# Reading an antibody interface on a small zinc finger protein

The starting antibody Fv covered a short helix and neighbouring surface on its target, a bacterial small CPxCG-related zinc finger protein. All structures and outcomes described here came from computation, not experiment.

Target sequence: MHRSEAEELEQCASCGAEVAPEDRTFPISDEEVLCFACAVRRGGAFDDPHDRWSAPPDISDLVRTRP

Starting design: VH: QVQLVQSGAEVKKPGSSVKVSCKASGYTFSNYFTSWVRQAPGQGLEYLGIILPSPNFKNYNEKFKGRVTITADKSTSTAYMELSSLRSEDTAVYYCARDQGASGGGGQPDFVWGQGTMVTVSS VL: DVVMTQSPLSLPVTLGQPASISCRSSQSLVYSNGKTYLYWFQQRPGQSPRRLIYEGSKRFSGVPDRFSGSGSGTDFTLKISRVEAEDVGVYYCMQAYTLPLTFGQGTKLEIK

Structure prediction before any mutation:
Amino acid sequence: MHRSEAEELEQCASCGAEVAPEDRTFPISDEEVLCFACAVRRGGAFDDPHDRWSAPPDISDLVRTRP
Amino acid sequence: QVQLVQSGAEVKKPGSSVKVSCKASGYTFSNYFTSWVRQAPGQGLEYLGIILPSPNFKNYNEKFKGRVTITADKSTSTAYMELSSLRSEDTAVYYCARDQGASGGGGQPDFVWGQGTMVTVSS
Amino acid sequence: DVVMTQSPLSLPVTLGQPASISCRSSQSLVYSNGKTYLYWFQQRPGQSPRRLIYEGSKRFSGVPDRFSGSGSGTDFTLKISRVEAEDVGVYYCMQAYTLPLTFGQGTKLEIK
Repeated sequence: MHRSEAEELEQCASCGAEVAPEDRTFPISDEEVLCFACAVRRGGAFDDPHDRWSAPPDISDLVRTRP
Repeated sequence: QVQLVQSGAEVKKPGSSVKVSCKASGYTFSNYFTSWVRQAPGQGLEYLGIILPSPNFKNYNEKFKGRVTITADKSTSTAYMELSSLRSEDTAVYYCARDQGASGGGGQPDFVWGQGTMVTVSS
Repeated sequence: DVVMTQSPLSLPVTLGQPASISCRSSQSLVYSNGKTYLYWFQQRPGQSPRRLIYEGSKRFSGVPDRFSGSGSGTDFTLKISRVEAEDVGVYYCMQAYTLPLTFGQGTKLEIK
């Protein structure tokens, strides 16, 4: 992914939706994220009081299929 | 107690737009996904899109290629679906549904349907 | 997109006899957390769809126990142990594994 024009904006690796800088995300790698909604729908659970994911989303198909 | 009340039936001309509302009650609206699904007469169910009001997340069925706009008003607990450039094949019953919760909502899978809104596009 | 294929599309059944509806997905609907992202809905004539089964096999509150769901990964079955007159309608499976949500074509259950 080339980031020269939109470095402040990320796209969800699953649905392609643009992710605002303030949005809660799940990091897949240094360069890829899941948006909050896709992470939750993939079985992720977010612990609001501790501001962290208490159960990770399933990303097995994304790690293997996205070069 | 979960209740979704949709706006009334619409008759539209080809090329116009329709905006269907879905008023939610009995739950914390902003913490749950709301999905939109339609059903043409005598046909099956077709996904249009989904919204999570907090944080503001949307996904659309690419088949509609930007003709669908889904929004939410947290203050009135109301979701909206607008379909533009209407064609006769858009004649259908349009449903909203309360989908699963996300944060602070409940973790259990769910899918509770609204009563439906008939949209007729007559040429 | 995940393709959902139902069979049969038309199911005439004698009152009091069992009925079985198949739903197949083009990919597994089970995440590593073990959960299965498959729903069954019932739509009686002239009504909105109503929820029956979640996670492939779990009944929603208020759904009679004559309805049961089973399946593994890509092959799912909805069974009605003894069909009653009120069971007439169209039955849909839906995957919620990934967006867009996709539905089977529907199975119309009729009393013959």

Antibody residues carry VH or VL and are numbered sequentially along each chain; residues without a chain label belong to the target.

The helix offered a nonpolar patch, F36, A37 and V40, followed by two arginines. VH L52, VH P55 and VH A102 lay against F36, VH F57 against C35 and A37, and VH F33 against A37, V40 and R41. R41 also met VH Q100 and formed a salt bridge with VH D99. VL Y31 rested on R42 and D58, while VL S32 made a backbone hydrogen bond to D58.

Each step was compared with the parent sequence, the best design up to that point.

## 1. VH S103T

With VH S103T, predicted affinity was far lower. This CDR-H3 serine had only grazed target D48, and the variant could not be placed reliably. Threonine's extra methyl group may have disturbed the loop, but so slight a contact did not explain the loss.

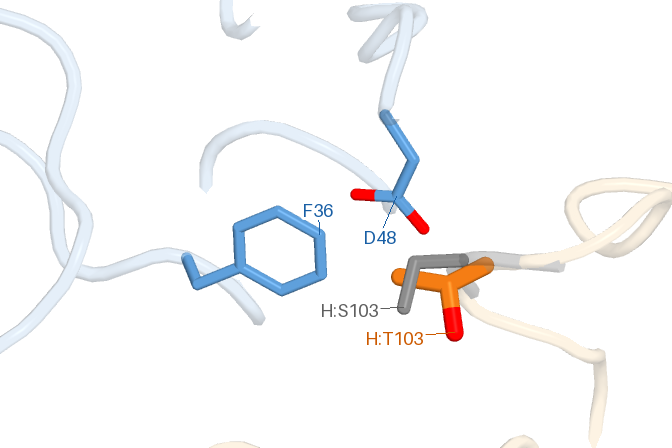
VH S103T beside target F36 and D48, with the old side chain gray, the new one orange and target residues blue. These views use one predicted model apiece and draw its polar contacts as dashes; only those that persist from model to model count as bonds in the text.

## 2. VH P55E + VL K58N

VH P55E + VL K58N gave stronger predicted binding and became the parent sequence. In CDR-H2, the glutamate kept proline's contact with F36 and added a salt bridge to target R24. Glutamate suits such a spot because its methylene groups can lie against a ring while its carboxylate reaches a positive charge. Nearby, VH L52 gained contact with A37, and VH A102 loosened from F36.

VL position 58, in CDR-L2, made no stable target contact before or after. The salt bridge was thus the likelier explanation, although the replacements were not tested separately.

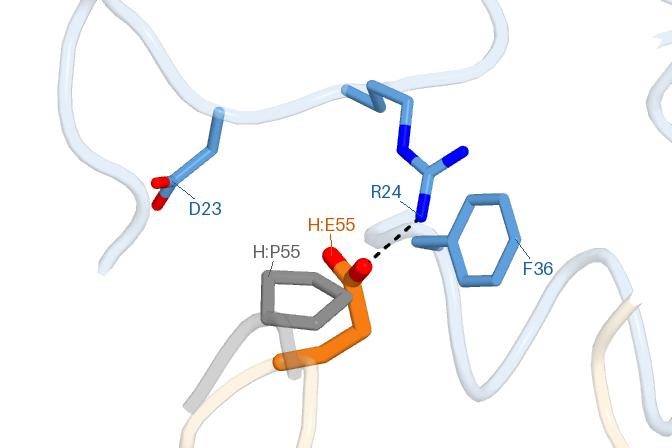
VH P55E with target D23, R24 and F36.

## 3. VH Q100V + VH G105M

Predicted binding was much weaker after VH Q100V + VH G105M. In CDR-H3, the glutamine had brushed V40 and R41, and the glycine had brushed A45. The variant had no dependable binding geometry. A branched valine or the loss of a flexible glycine could have altered the loop, but their effects could not be separated.

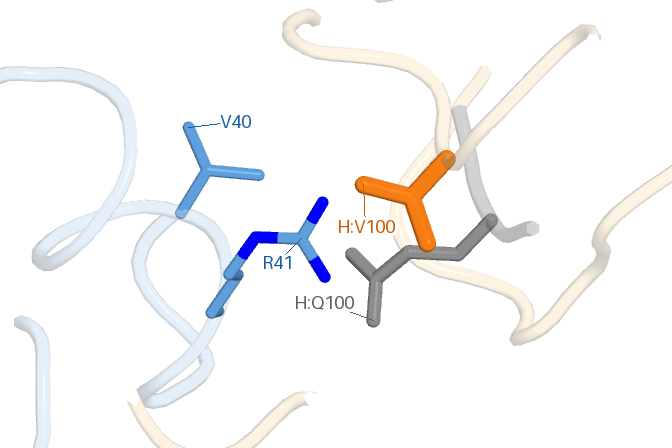
VH Q100V with target V40 and R41.

## 4. VH F33Y

VH F33Y was expected to reduce affinity sharply. The CDR-H1 phenylalanine had pressed against A37 and R41, and no trustworthy complex emerged with tyrosine. The only addition was a hydroxyl group, which suggested that the site lacked either room or a hydrogen-bond partner for it.

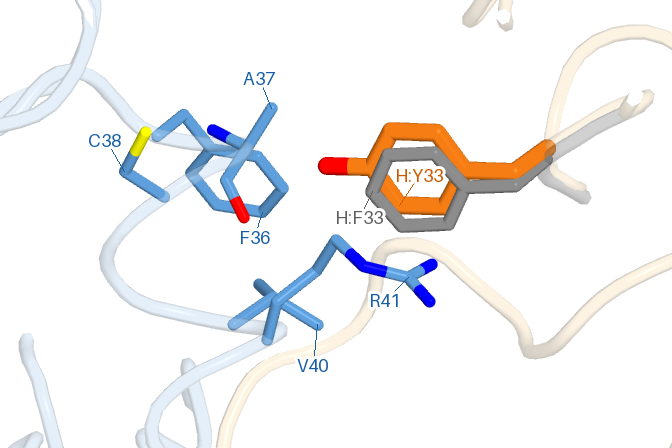
VH F33Y laid onto the parent's pose, with target F36, A37, V40 and R41.

## 5. VH F33G + VH G106I

For VH F33G + VH G106I, predicted affinity was much lower. The first replacement removed the ring covering A37 and R41. The second put a bulky side chain where a CDR-H3 glycine had skimmed target G44 and A45. The variant's placement was uncertain, and either lost packing or a crowded loop could have been responsible.

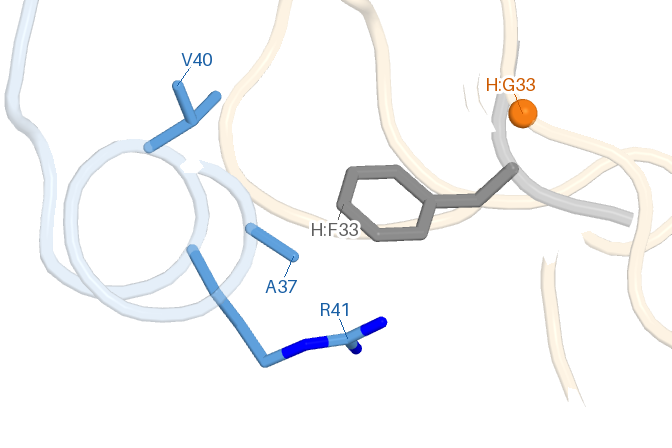
VH F33G with target A37, V40 and R41.

## 6. VH F33Y + VL L99H

VH F33Y + VL L99H made predicted binding far weaker. The phenylalanine had covered A37 and R41, while the CDR-L3 leucine lay at the edge of R41; no reliable contacts could be assigned afterwards. Tyrosine alone had caused a large loss in step 4, so this step showed only that histidine did not rescue it.

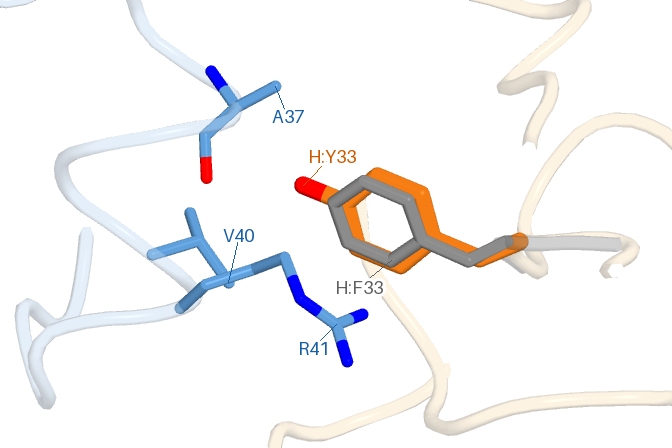
VH F33Y overlaid on the parent's pose, near target A37, V40 and R41.

## 7. VH Q100P + VL Y31R

Predicted affinity was essentially unchanged by VH Q100P + VL Y31R, so the parent sequence was retained. The proline gave up glutamine's light contacts with V40 and R41. In CDR-L1, arginine kept tyrosine's packing against R42 and D58 and added a salt bridge to D58, though it brought positive charge close to R42. VL S32 also settled against D58, and VL L99 against R41. Both replacements might have been neutral, or their effects might have cancelled.

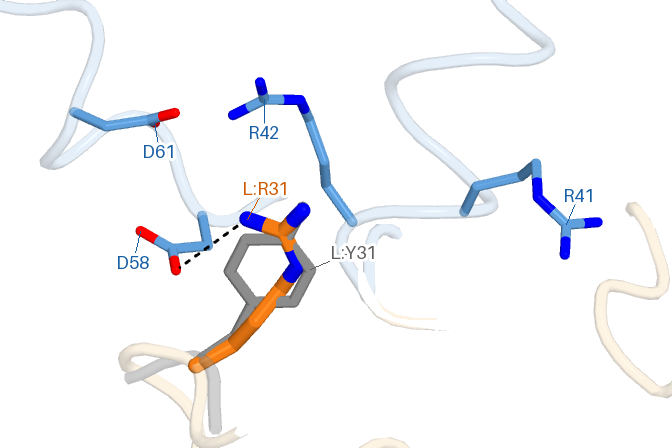
VL Y31R with target R41, R42, D58 and D61.

## 8. VH F57L

VH F57L led to far lower predicted affinity. This CDR-H2 ring had spanned target C15, C35 and A37, and the leucine variant found no convincing arrangement on the target. Leucine is also hydrophobic, so the patch probably depended on the breadth and flatness of a ring.

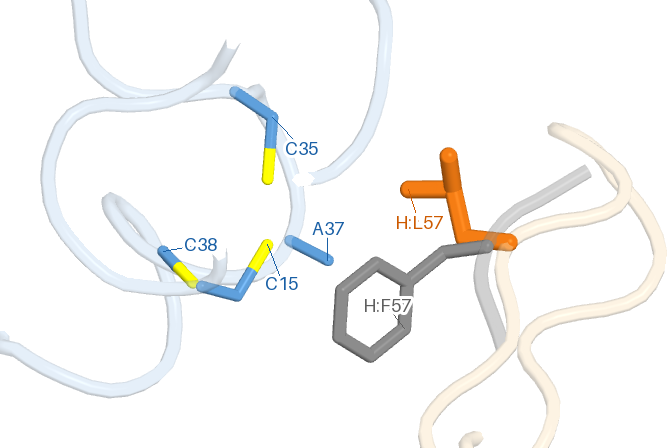
VH F57L laid onto the parent's pose, with target C15, C35, A37 and C38.

## 9. VH F33W

With VH F33W, predicted binding was much weaker. Tryptophan offered a larger ring system where phenylalanine had met A37 and R41, but the complex could not be modelled with confidence. Together with the tyrosine result, this suggested a closely fitted site where being aromatic was not enough.

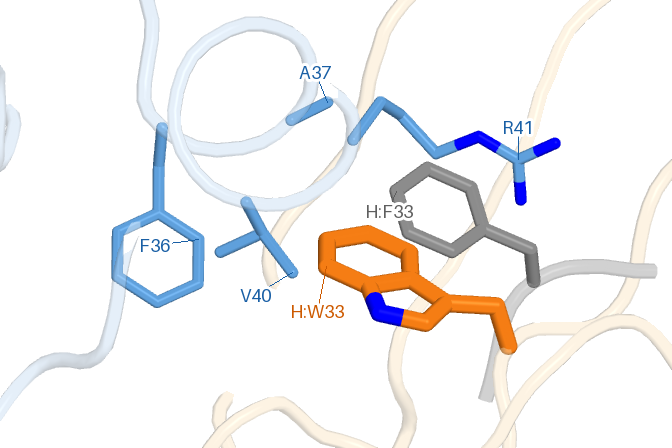
VH F33W with target F36, A37, V40 and R41.

## 10. VL L99I

VL L99I was expected to reduce affinity greatly. Leucine had only grazed R41, whereas isoleucine lay against both C15 and R41. R41 also gained packing from VH Q100 and a backbone hydrogen bond from VL A96. These contacts did not explain the loss, a reminder that a busier interface need not be a better one.

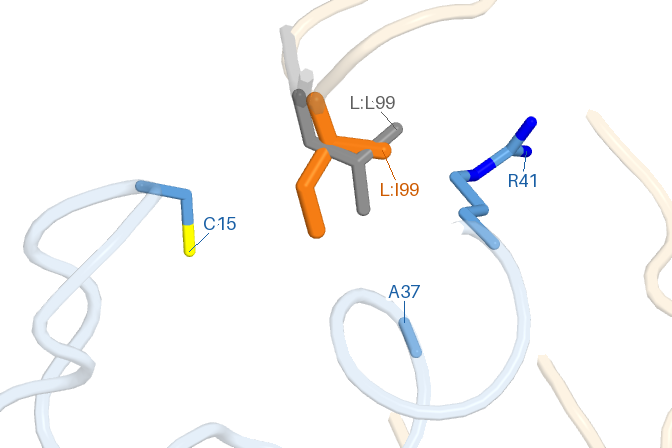
VL L99I with target C15, A37 and R41, the parent laid onto the new pose.

## 11. VH F57H + VL Y31N

Predicted affinity was lower for VH F57H + VL Y31N. The antibody shifted on the target. Histidine kept C35 and A37, exchanged C15 for F36 and hydrogen-bonded to the A37 backbone, while the shorter asparagine kept D58 but lost R42. VH L52 left A37, VH Q100 and VL L99 closed on R41, and VL Y37 hydrogen-bonded to the R41 backbone. The new contacts apparently did not make up for two smaller, more polar side chains, though neither could be blamed alone.

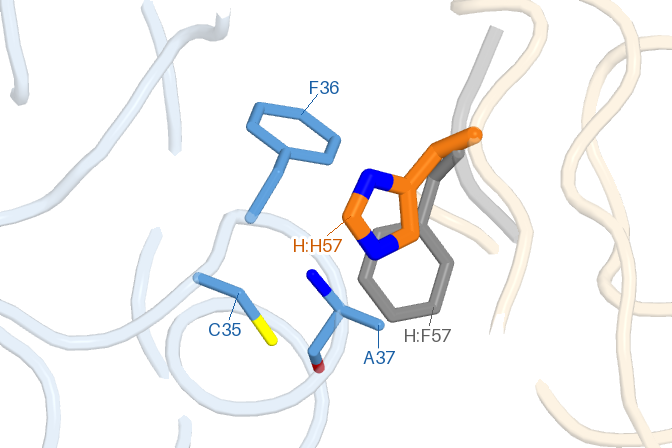
VH F57H with target C35, F36 and A37, the parent laid onto the new pose.

## 12. VH A102Y

VH A102Y gave far weaker predicted binding. The CDR-H3 alanine had scarcely reached F36 and V40; tyrosine lay against both and hydrogen-bonded to D48. These contacts looked favorable and left the result unexplained. One possibility was that housing a large ring strained the loop.

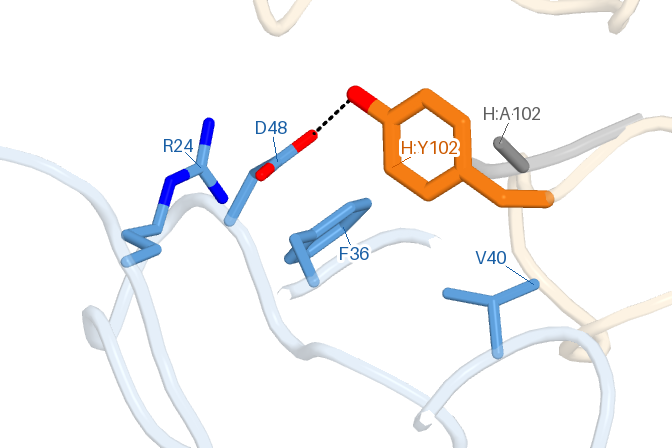
VH A102Y with target R24, F36, V40 and D48.

## 13. VL Y31A

After VL Y31A, predicted affinity was much lower. Tyrosine had rested on R42 and D58, which alanine hardly reached, and VH L52 lost A37. CDR-L3 gained contacts, with VL A96 and VL L99 meeting R41 and VL Y97 meeting R42. These apparently could not substitute for a long side chain lying across R42 and D58.

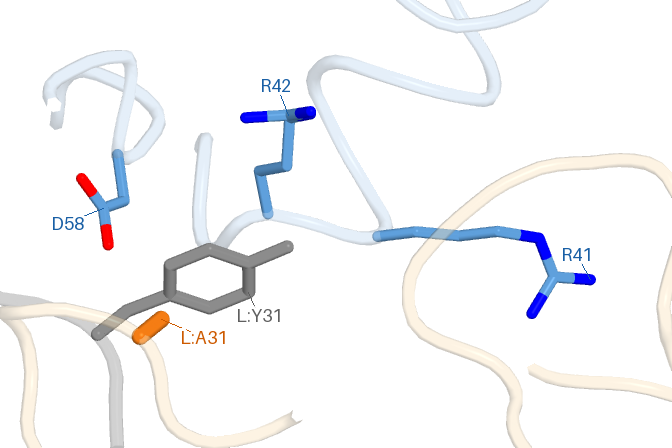
VL Y31A with target R41, R42 and D58.

## 14. VH F33Q + VH F57L

VH F33Q + VH F57L was expected to reduce affinity severely. It removed both rings that had flanked A37, one extending to R41 and the other to C15 and C35, and no credible complex remained. VH F57L had already been very costly alone, so glutamine's own effect could not be read.

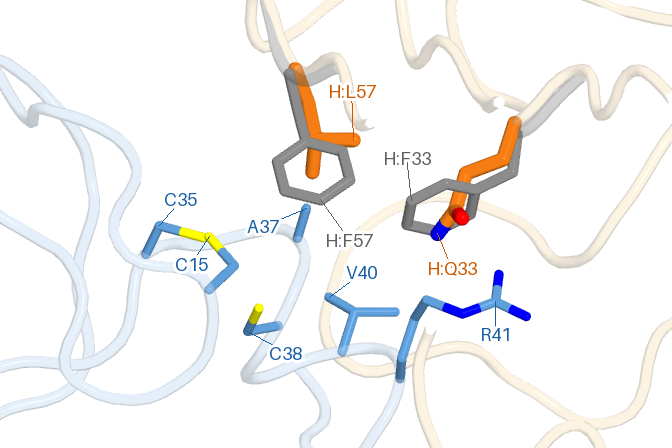
VH F33Q + VH F57L laid onto the parent's pose, with target C15, C35, A37 and R41.

## 15. VL Y31R

VL Y31R alone gave higher predicted affinity and was carried forward. As in step 7, arginine preserved the packing against R42 and D58 and formed a salt bridge with D58, while VL S32 and VL L99 gained packing on D58 and R41, respectively. Its length and charge seemed to outweigh any repulsion from R42. The step 7 variant differed only by VH Q100P, which implied that the proline had cancelled this benefit.

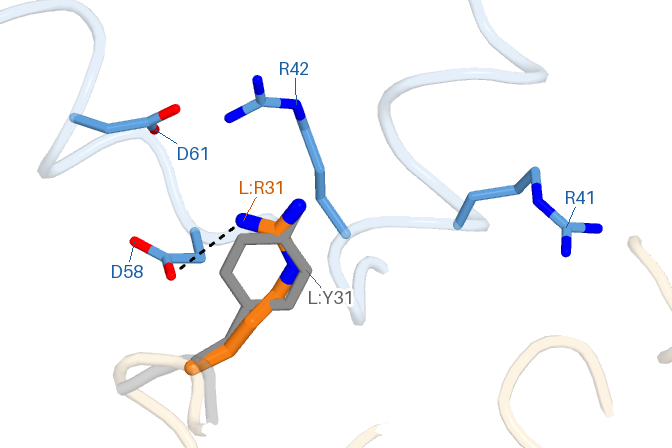
VL Y31R among target R41, R42, D58 and D61.

## What the predictions favored

The best design carried VH P55E + VL Y31R + VL K58N. Its interface was modelled confidently, and its predicted binding was far stronger than that of the starting design.

Final design: VH: QVQLVQSGAEVKKPGSSVKVSCKASGYTFSNYFTSWVRQAPGQGLEYLGIILPSENFKNYNEKFKGRVTITADKSTSTAYMELSSLRSEDTAVYYCARDQGASGGGGQPDFVWGQGTMVTVSS VL: DVVMTQSPLSLPVTLGQPASISCRSSQSLVRSNGKTYLYWFQQRPGQSPRRLIYEGSNRFSGVPDRFSGSGSGTDFTLKISRVEAEDVGVYYCMQAYTLPLTFGQGTKLEIK

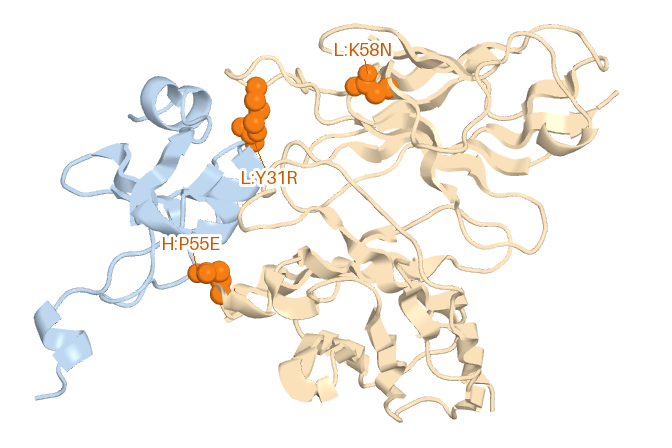
The final complex, with the target pale blue, the antibody pale orange and side chains that differ from the start as orange spheres.

The predictions favored a closely fitted nonpolar centre bordered by complementary charges. At the centre, VH F33 and VH F57 flanked target A37, supported by VH L52, and phenylalanine was preferred to every alternative tried. Around them, the favored side chains combined packing with a salt bridge: acidic VH E55 at F36 and R24, and long, basic VL R31 at D58. VH D99 paired with R41 but was never varied, and VL N58 had no evident interface role.

The predictions argued against resizing either central ring, shortening VL position 31 or exchanging VL L99 for isoleucine. They also disfavored added bulk, branching or proline in CDR-H3, even at positions that hardly met the target.